The starting design was a 90-residue minibinder set against the bacterial BrnT family toxin, which it met with two helices and a long acidic loop.

Target sequence: MDMDFEWDDAKAASNLRKHGVTFEDAAHVFLDGGRVDMVDDRENYGEVRWLTLGWAGPVLLVVAYTLRGADADIIRIISARKANASERAYYRENEA

Starting binder sequence: QKLSKRLIFQFKWMVNIYRSGEGEDEDDVYAEDEDPVDPETLREAERIFQGLRGVRSREDARRLAERLSALLGIDPRMMFNAVLRFHAAQ

All structures and binding outcomes here came from computation, and none was measured.

Binder helix 1 lay across the target's strands, with F9 against target V36, L53, Y90 and N94. W13 sat among target M38, L51, T52, L53 and V62 and hydrogen bonded to target E87. In the binder's loop, D25, D27 and D28 formed salt bridges with a basic patch made of target K11, K18 and R49, while V29 rested on target L51 and V62. From helix 4, M78 reached target R42 and R85 paired with target D41. Each trial below began from the best design so far, called the parent sequence.

Trial 1, E26S/R85K, scored about level with the parent sequence and was not kept. Serine removed a negative charge near target E43, and its backbone hydrogen bonded to target Y45. Lysine preserved arginine's contact with target V39 and salt bridge to target D41, so either cation seemed to serve.

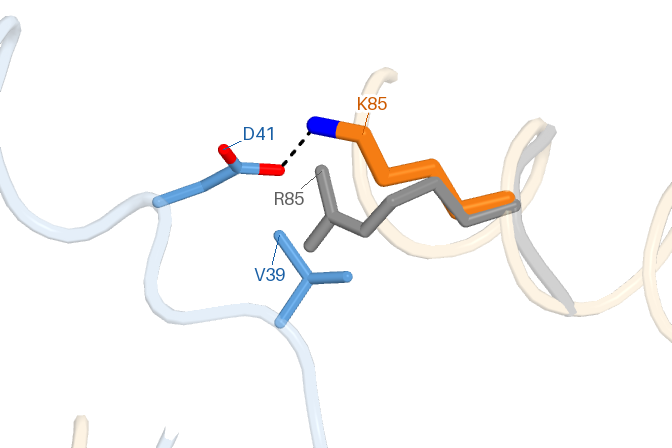
R85K beside target V39 and D41, with the old side chain gray, the new one orange and target residues blue. Throughout, dashed lines are the polar contacts of just the one model drawn; the text counts only contacts that most of the models share.

In trial 2, I17T/M78Y/N81D was inferior by the score. T17 still touched target R42, but threonine offers less nonpolar surface than isoleucine. Position 78 switched from target R42 to D41, and D81 put an acid where asparagine had grazed that same target aspartate. Poorer packing or charge repulsion could have been responsible.

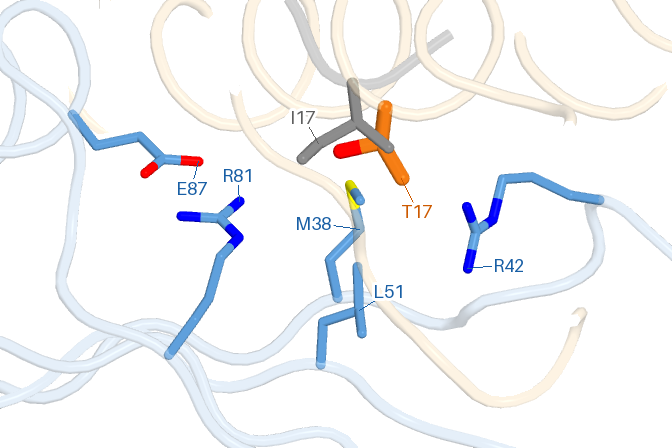
I17T with target M38, R42, L51, R81 and E87.

Trial 3 introduced F9M/E26P, which was superior by the score and became the parent sequence. Methionine met the same target residues as phenylalanine, V36, L53, Y90 and N94, though its flexible chain may have fitted them more easily. Proline only brushed target Y45 and R49, but it removed the acid near target E43 and may have stiffened the loop. Neither replacement was tested alone.

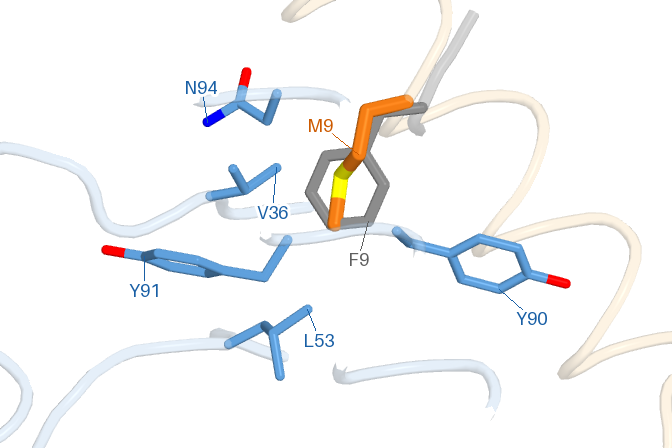
F9M among target V36, L53, Y90, Y91 and N94.

V29I/R62E, in trial 4, left the score essentially unchanged and was set aside. Isoleucine retained valine's packing against target L51 and V62 and its backbone hydrogen bond to target R81, while extending to target V63 and A64. Position 62 of the binder had no lasting contact either way. The wider packing brought no net gain in this pairing.

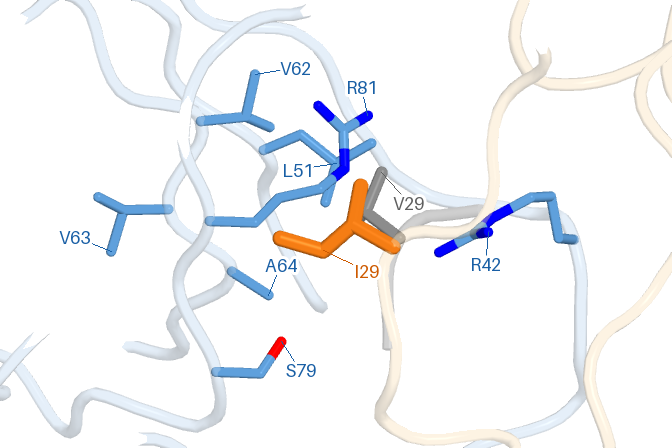
V29I with target L51, V62, V63, A64 and R81.

Trial 5, W13Y/I17V/D28H, was far inferior by the score. The variant could not be placed reliably, so its contacts are unknown. In the parent sequence, W13 had filled the patch around target L51 and L53, I17 had touched target M38 and R42, and D28 had bonded to target K18 and H19. Shrinking two nonpolar side chains while removing an acid plausibly undermined both helix and loop.

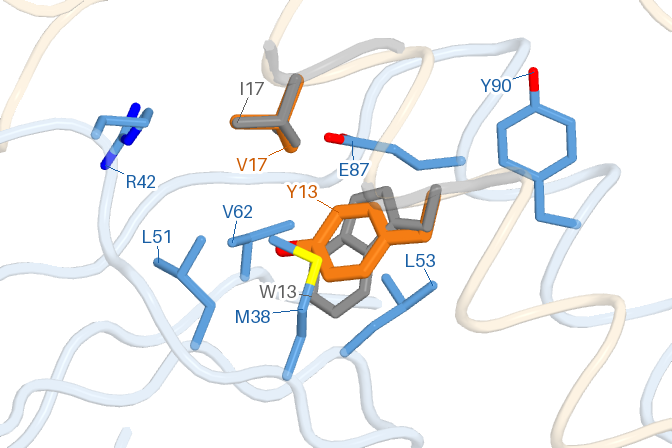
W13Y and I17V with target M38, R42, L51, L53, V62, E87 and Y90.

The score put M9F/D33I, trial 6, in an inferior position to the parent sequence. The restored phenylalanine had the same partners as methionine, so the contacts did not distinguish them. D33 had made a backbone hydrogen bond to target S86, whereas I33 merely skimmed target N84. The result fits a preference for methionine at 9, a polar residue at 33, or both.

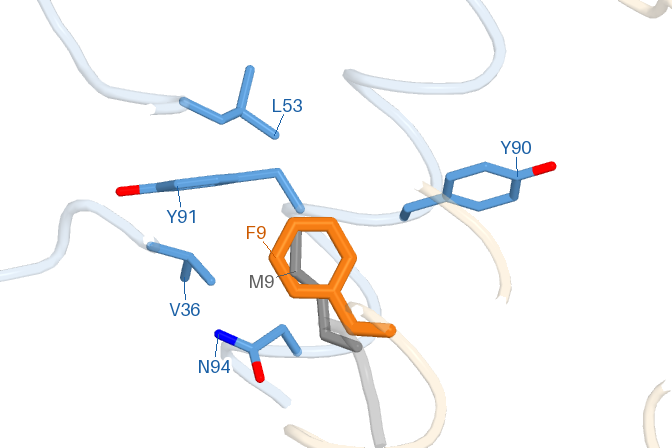
M9F beside target V36, L53, Y90, Y91 and N94.

Trial 7 tested M9A/I17K, and it too was inferior by the score. Alanine reached only target N94, giving up target V36, L53 and Y90. K17 gained a salt bridge to target E87 but brought its charge close to target R81. The new ion pair apparently could not offset the lost packing, the repulsion or both.

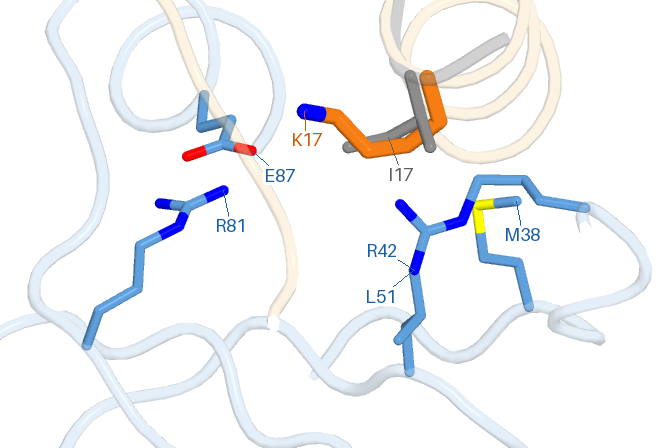
I17K among target M38, R42, L51, R81 and E87.

With K5L/D27L/V29D, trial 8 was inferior by a large margin in the score. L27 found packing around target V62 and A64 but could not make aspartate's salt bridges to target K11 and R49. D29 lost valine's hold on the strands, and L5 lost lysine's hydrogen bond to the backbone of target A96. Reversing the loop's pattern of acid and hydrocarbon probably mismatched it to the surface beneath.

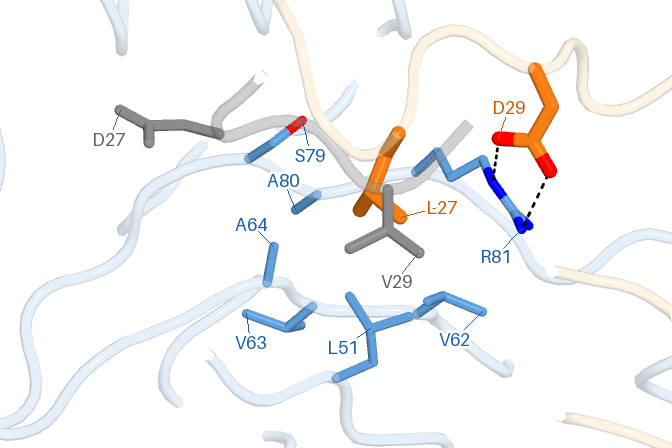
D27L and V29D near target L51, V62, A64, S79 and R81, with the old binder laid onto the new pose.

Trial 9, W13K/A31N, came out far inferior by the score, and no dependable pose emerged. A31 had been only lightly engaged, whereas W13 had combined broad packing with a hydrogen bond to target E87. Lysine might pair with that glutamate but cannot cover a nonpolar patch as an indole does, making W13K the likelier cause.

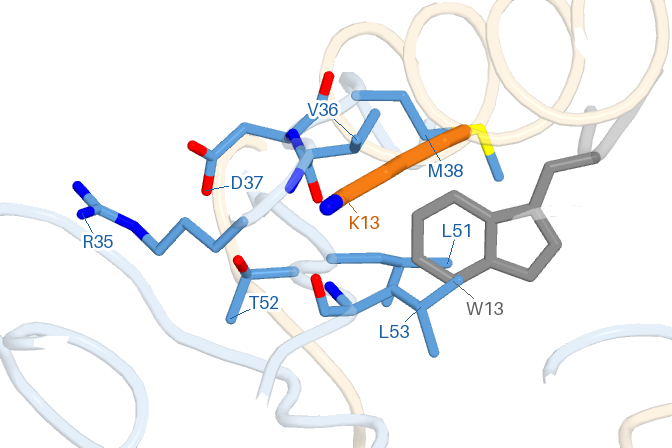
W13K near target V36, M38, L51, T52 and L53, with the variant laid onto the earlier design's pose.

In trial 10, Q10R/V29S/A31L was also far inferior by the score. Serine touched target R81 but lost the backbone bond to it, along with the packing on target L51 and V62. R10 stayed against target V36 without glutamine's hydrogen bond to the target D37 backbone, and L31 reached target H19. As in trial 8, a polar residue at 29 looked ill suited to the nonpolar strand surface.

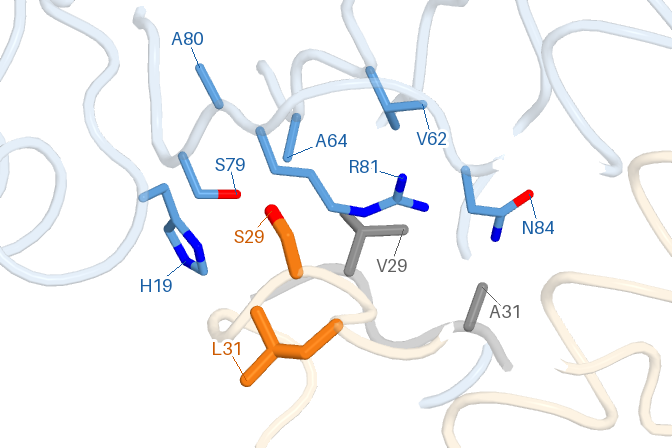
V29S and A31L with target H19, V62, A64, R81 and N84.

Trial 11 combined V29I/A31G/E32D and proved superior by the score, so all three were carried forward. I29 added packing against target V63, A64, S79 and R81. G31 remained at the edge of contact, and D32 kept the backbone hydrogen bond to target N84. Since V29I had brought no gain alongside R62E, the replacements at 31 and 32 may have mattered, perhaps by letting the loop settle around isoleucine.

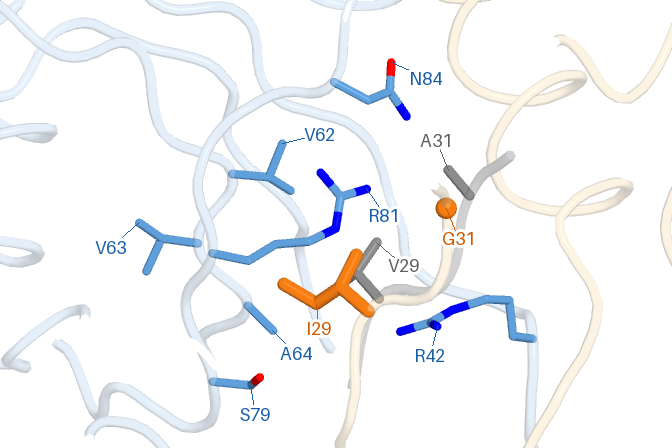
V29I and A31G with target V62, V63, A64, S79, R81 and N84.

R6K/E22D/P36E made trial 12 inferior by the score. R6 had rested on target V36 and hydrogen bonded to the target R35 backbone, while K6 hardly reached target N94. E36 gained a hydrogen bond to target S86, and position 22 stayed unengaged. Elsewhere M9 lost target L53 and Y30 lost its backbone bond to target R81, suggesting a shift in how the binder sat.

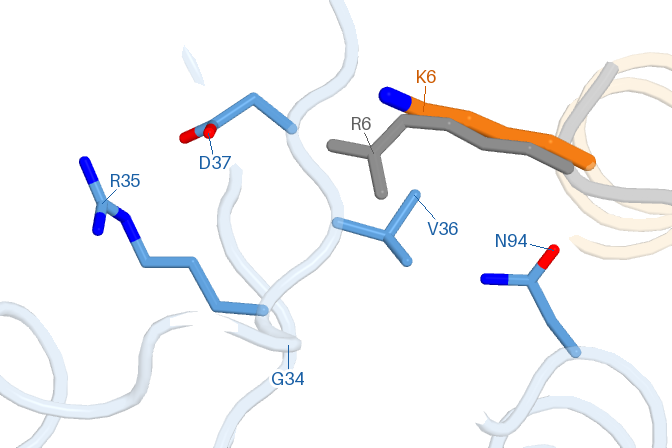
R6K with target G34, R35, V36, D37 and N94.

Trial 13, R6K/G21D, was superior by the score and gave the new parent sequence. Where glycine had made no stable contact, D21 packed against target R42 and formed a salt bridge with it, despite the nearby target E43. K6 exchanged arginine's contacts for a backbone hydrogen bond to target N94. The salt bridge is an appealing explanation, though it was not isolated, and R6K now looked less likely to have caused the previous decline.

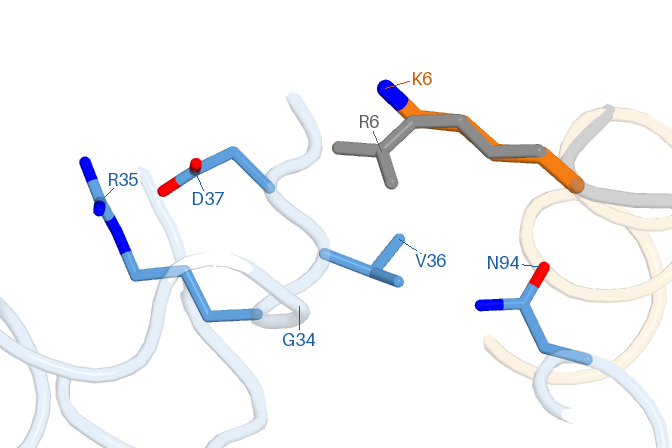
R6K shown near target G34, R35, V36, D37 and N94.

For trial 14, P36E/E46I/P76L was far inferior by the score. E36 again bonded to target S86, but D35 lost its own bond to that serine, and M9 and I17 lost target L53 and M38 respectively. Positions 46 and 76 had no sustained contact before or after. Removing two prolines may have disturbed the binder's shape.

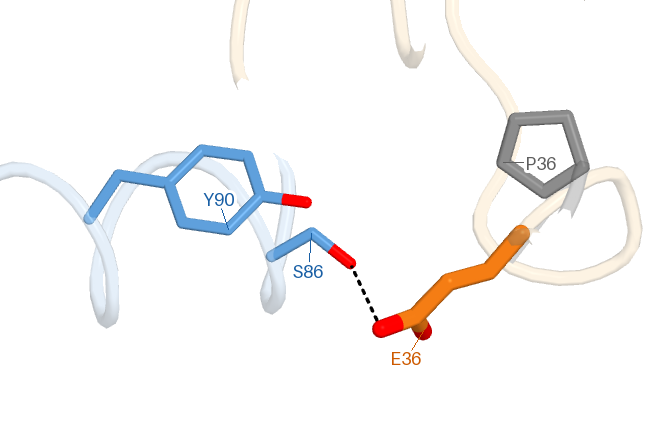
P36E beside target S86 and Y90.

Trial 15 brought E24D/D35N/R43E, with an inferior score. N35 lost the hydrogen bond to target S86, consistent with an amide being a weaker acceptor than a carboxylate. D24 only grazed target K18, and binder position 43 stayed off the interface. D21 also lost its salt bridge to target R42, so the cost may have been spread along the loop.

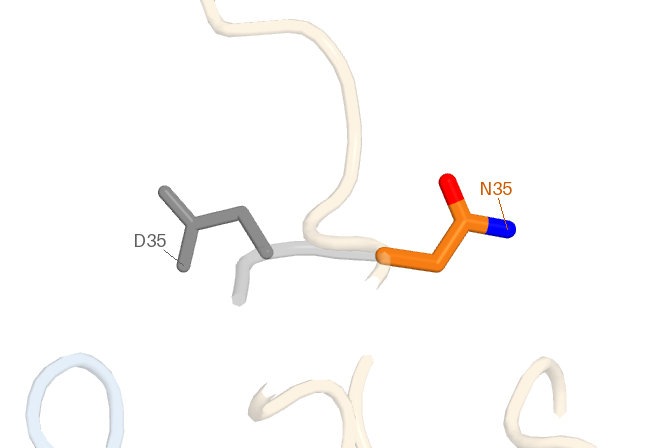
D35N with the old binder laid onto the new pose and no target residue close enough to draw.

By the score, P36E/F86L in trial 16 was far inferior. Once more E36 bonded to target S86, D35 lost it, and M9 came away from target L53. Neither F86 nor L86 of the binder held the target, so any effect there was probably internal. Every variant carrying P36E had declined, which suggests that proline's backbone restraint was worth more than the new bond.

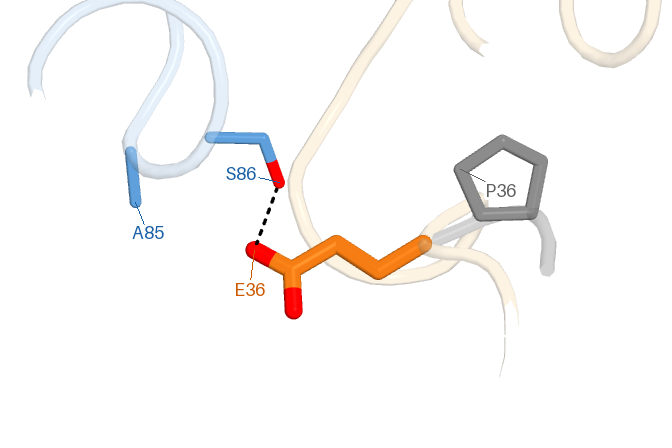
P36E near target A85 and S86.

Trial 17, L7E/D35N, gave a far inferior score. N35 again failed to hold target S86. Position 7 had no regular target partner, yet its helix neighbors M9 and I17 lost target L53 and M38. The fall was larger than in trial 15, hinting that a charge in place of leucine unsettled helix 1.

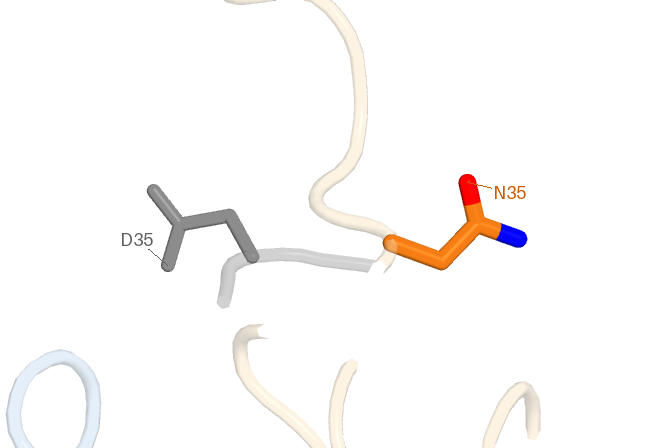
D35N, with no target residue near enough to show and the old binder overlaid on the new pose.

In trial 18, R47E/R63A was roughly equal to the parent sequence by the score and was not adopted. These positions in helices 2 and 3 made no persistent target contact in either form, and their positive charges appeared dispensable.

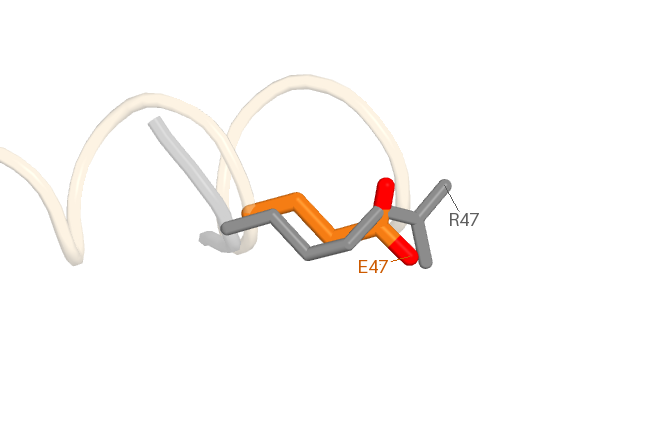
R47E, with no target residue within drawing range.

Trial 19 tried P26Y/Y30T, which was far inferior by the score. Y26 kept proline's contacts with target E43 and Y45 and added target R42, but T30 lost the backbone hydrogen bond to target R81. Helix 1 also lost packing on target L53 and M38. Either replacement may have altered the loop's shape enough to outweigh the added contact.

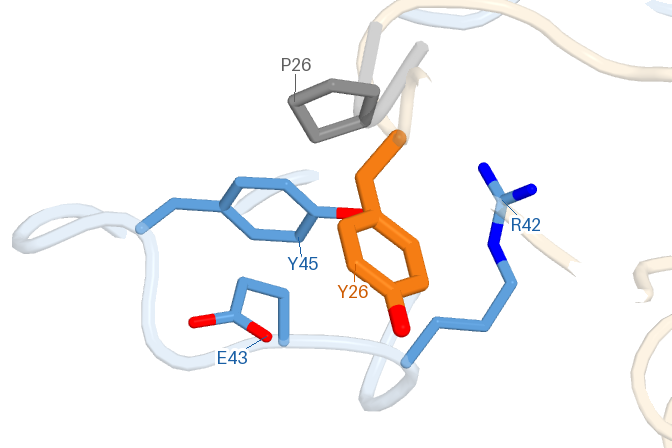
P26Y beside target R42, E43 and Y45.

The best design overall came from trial 13. It carried R6K/F9M/G21D/E26P/V29I/A31G/E32D, was far superior to the start by the score, and had a confidently predicted interface.

Final binder sequence: QKLSKKLIMQFKWMVNIYRSDEGEDPDDIYGDDEDPVDPETLREAERIFQGLRGVRSREDARRLAERLSALLGIDPRMMFNAVLRFHAAQ

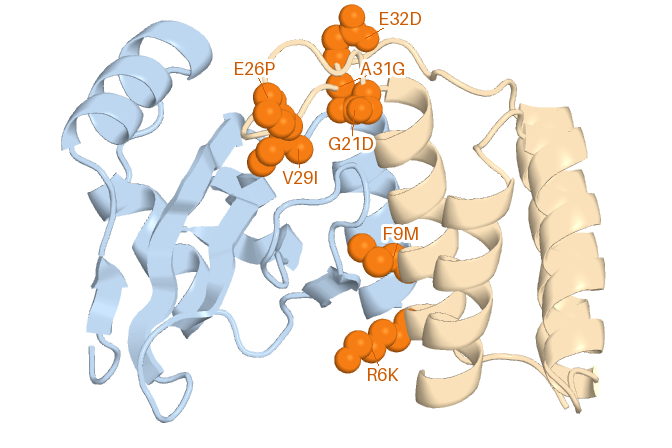
The whole final complex, with the target pale blue, the binder pale orange and side chains that differ from the start as orange spheres.

Against this target, the predictions favor nonpolar cover for the exposed strands. That means tryptophan at binder position 13, spanning target M38, L51, L53 and V62 while bonding to target E87. It is flanked by a sizeable hydrophobe such as methionine at 9 and by isoleucine at 17, and the loop contributes isoleucine or valine at 29. Around that core they favor aspartates: D21 for target R42, D27 for target K11 and R49, D28 for target K18, and D35 for target S86. They also favor a loop that keeps its backbone bonds to target R81 and N84, as the one with P26, G31 and P36 did.

Because replacements always came in groups, the warnings about single positions are inferences. The predictions argue against a smaller or charged residue at 13, alanine at 9, polar residues at 17 or 29, and removing the acid at 27 or 35. They also argue against casually replacing L7, P36 or other residues that may hold the binder in shape without touching the target, even when the replacement adds a contact.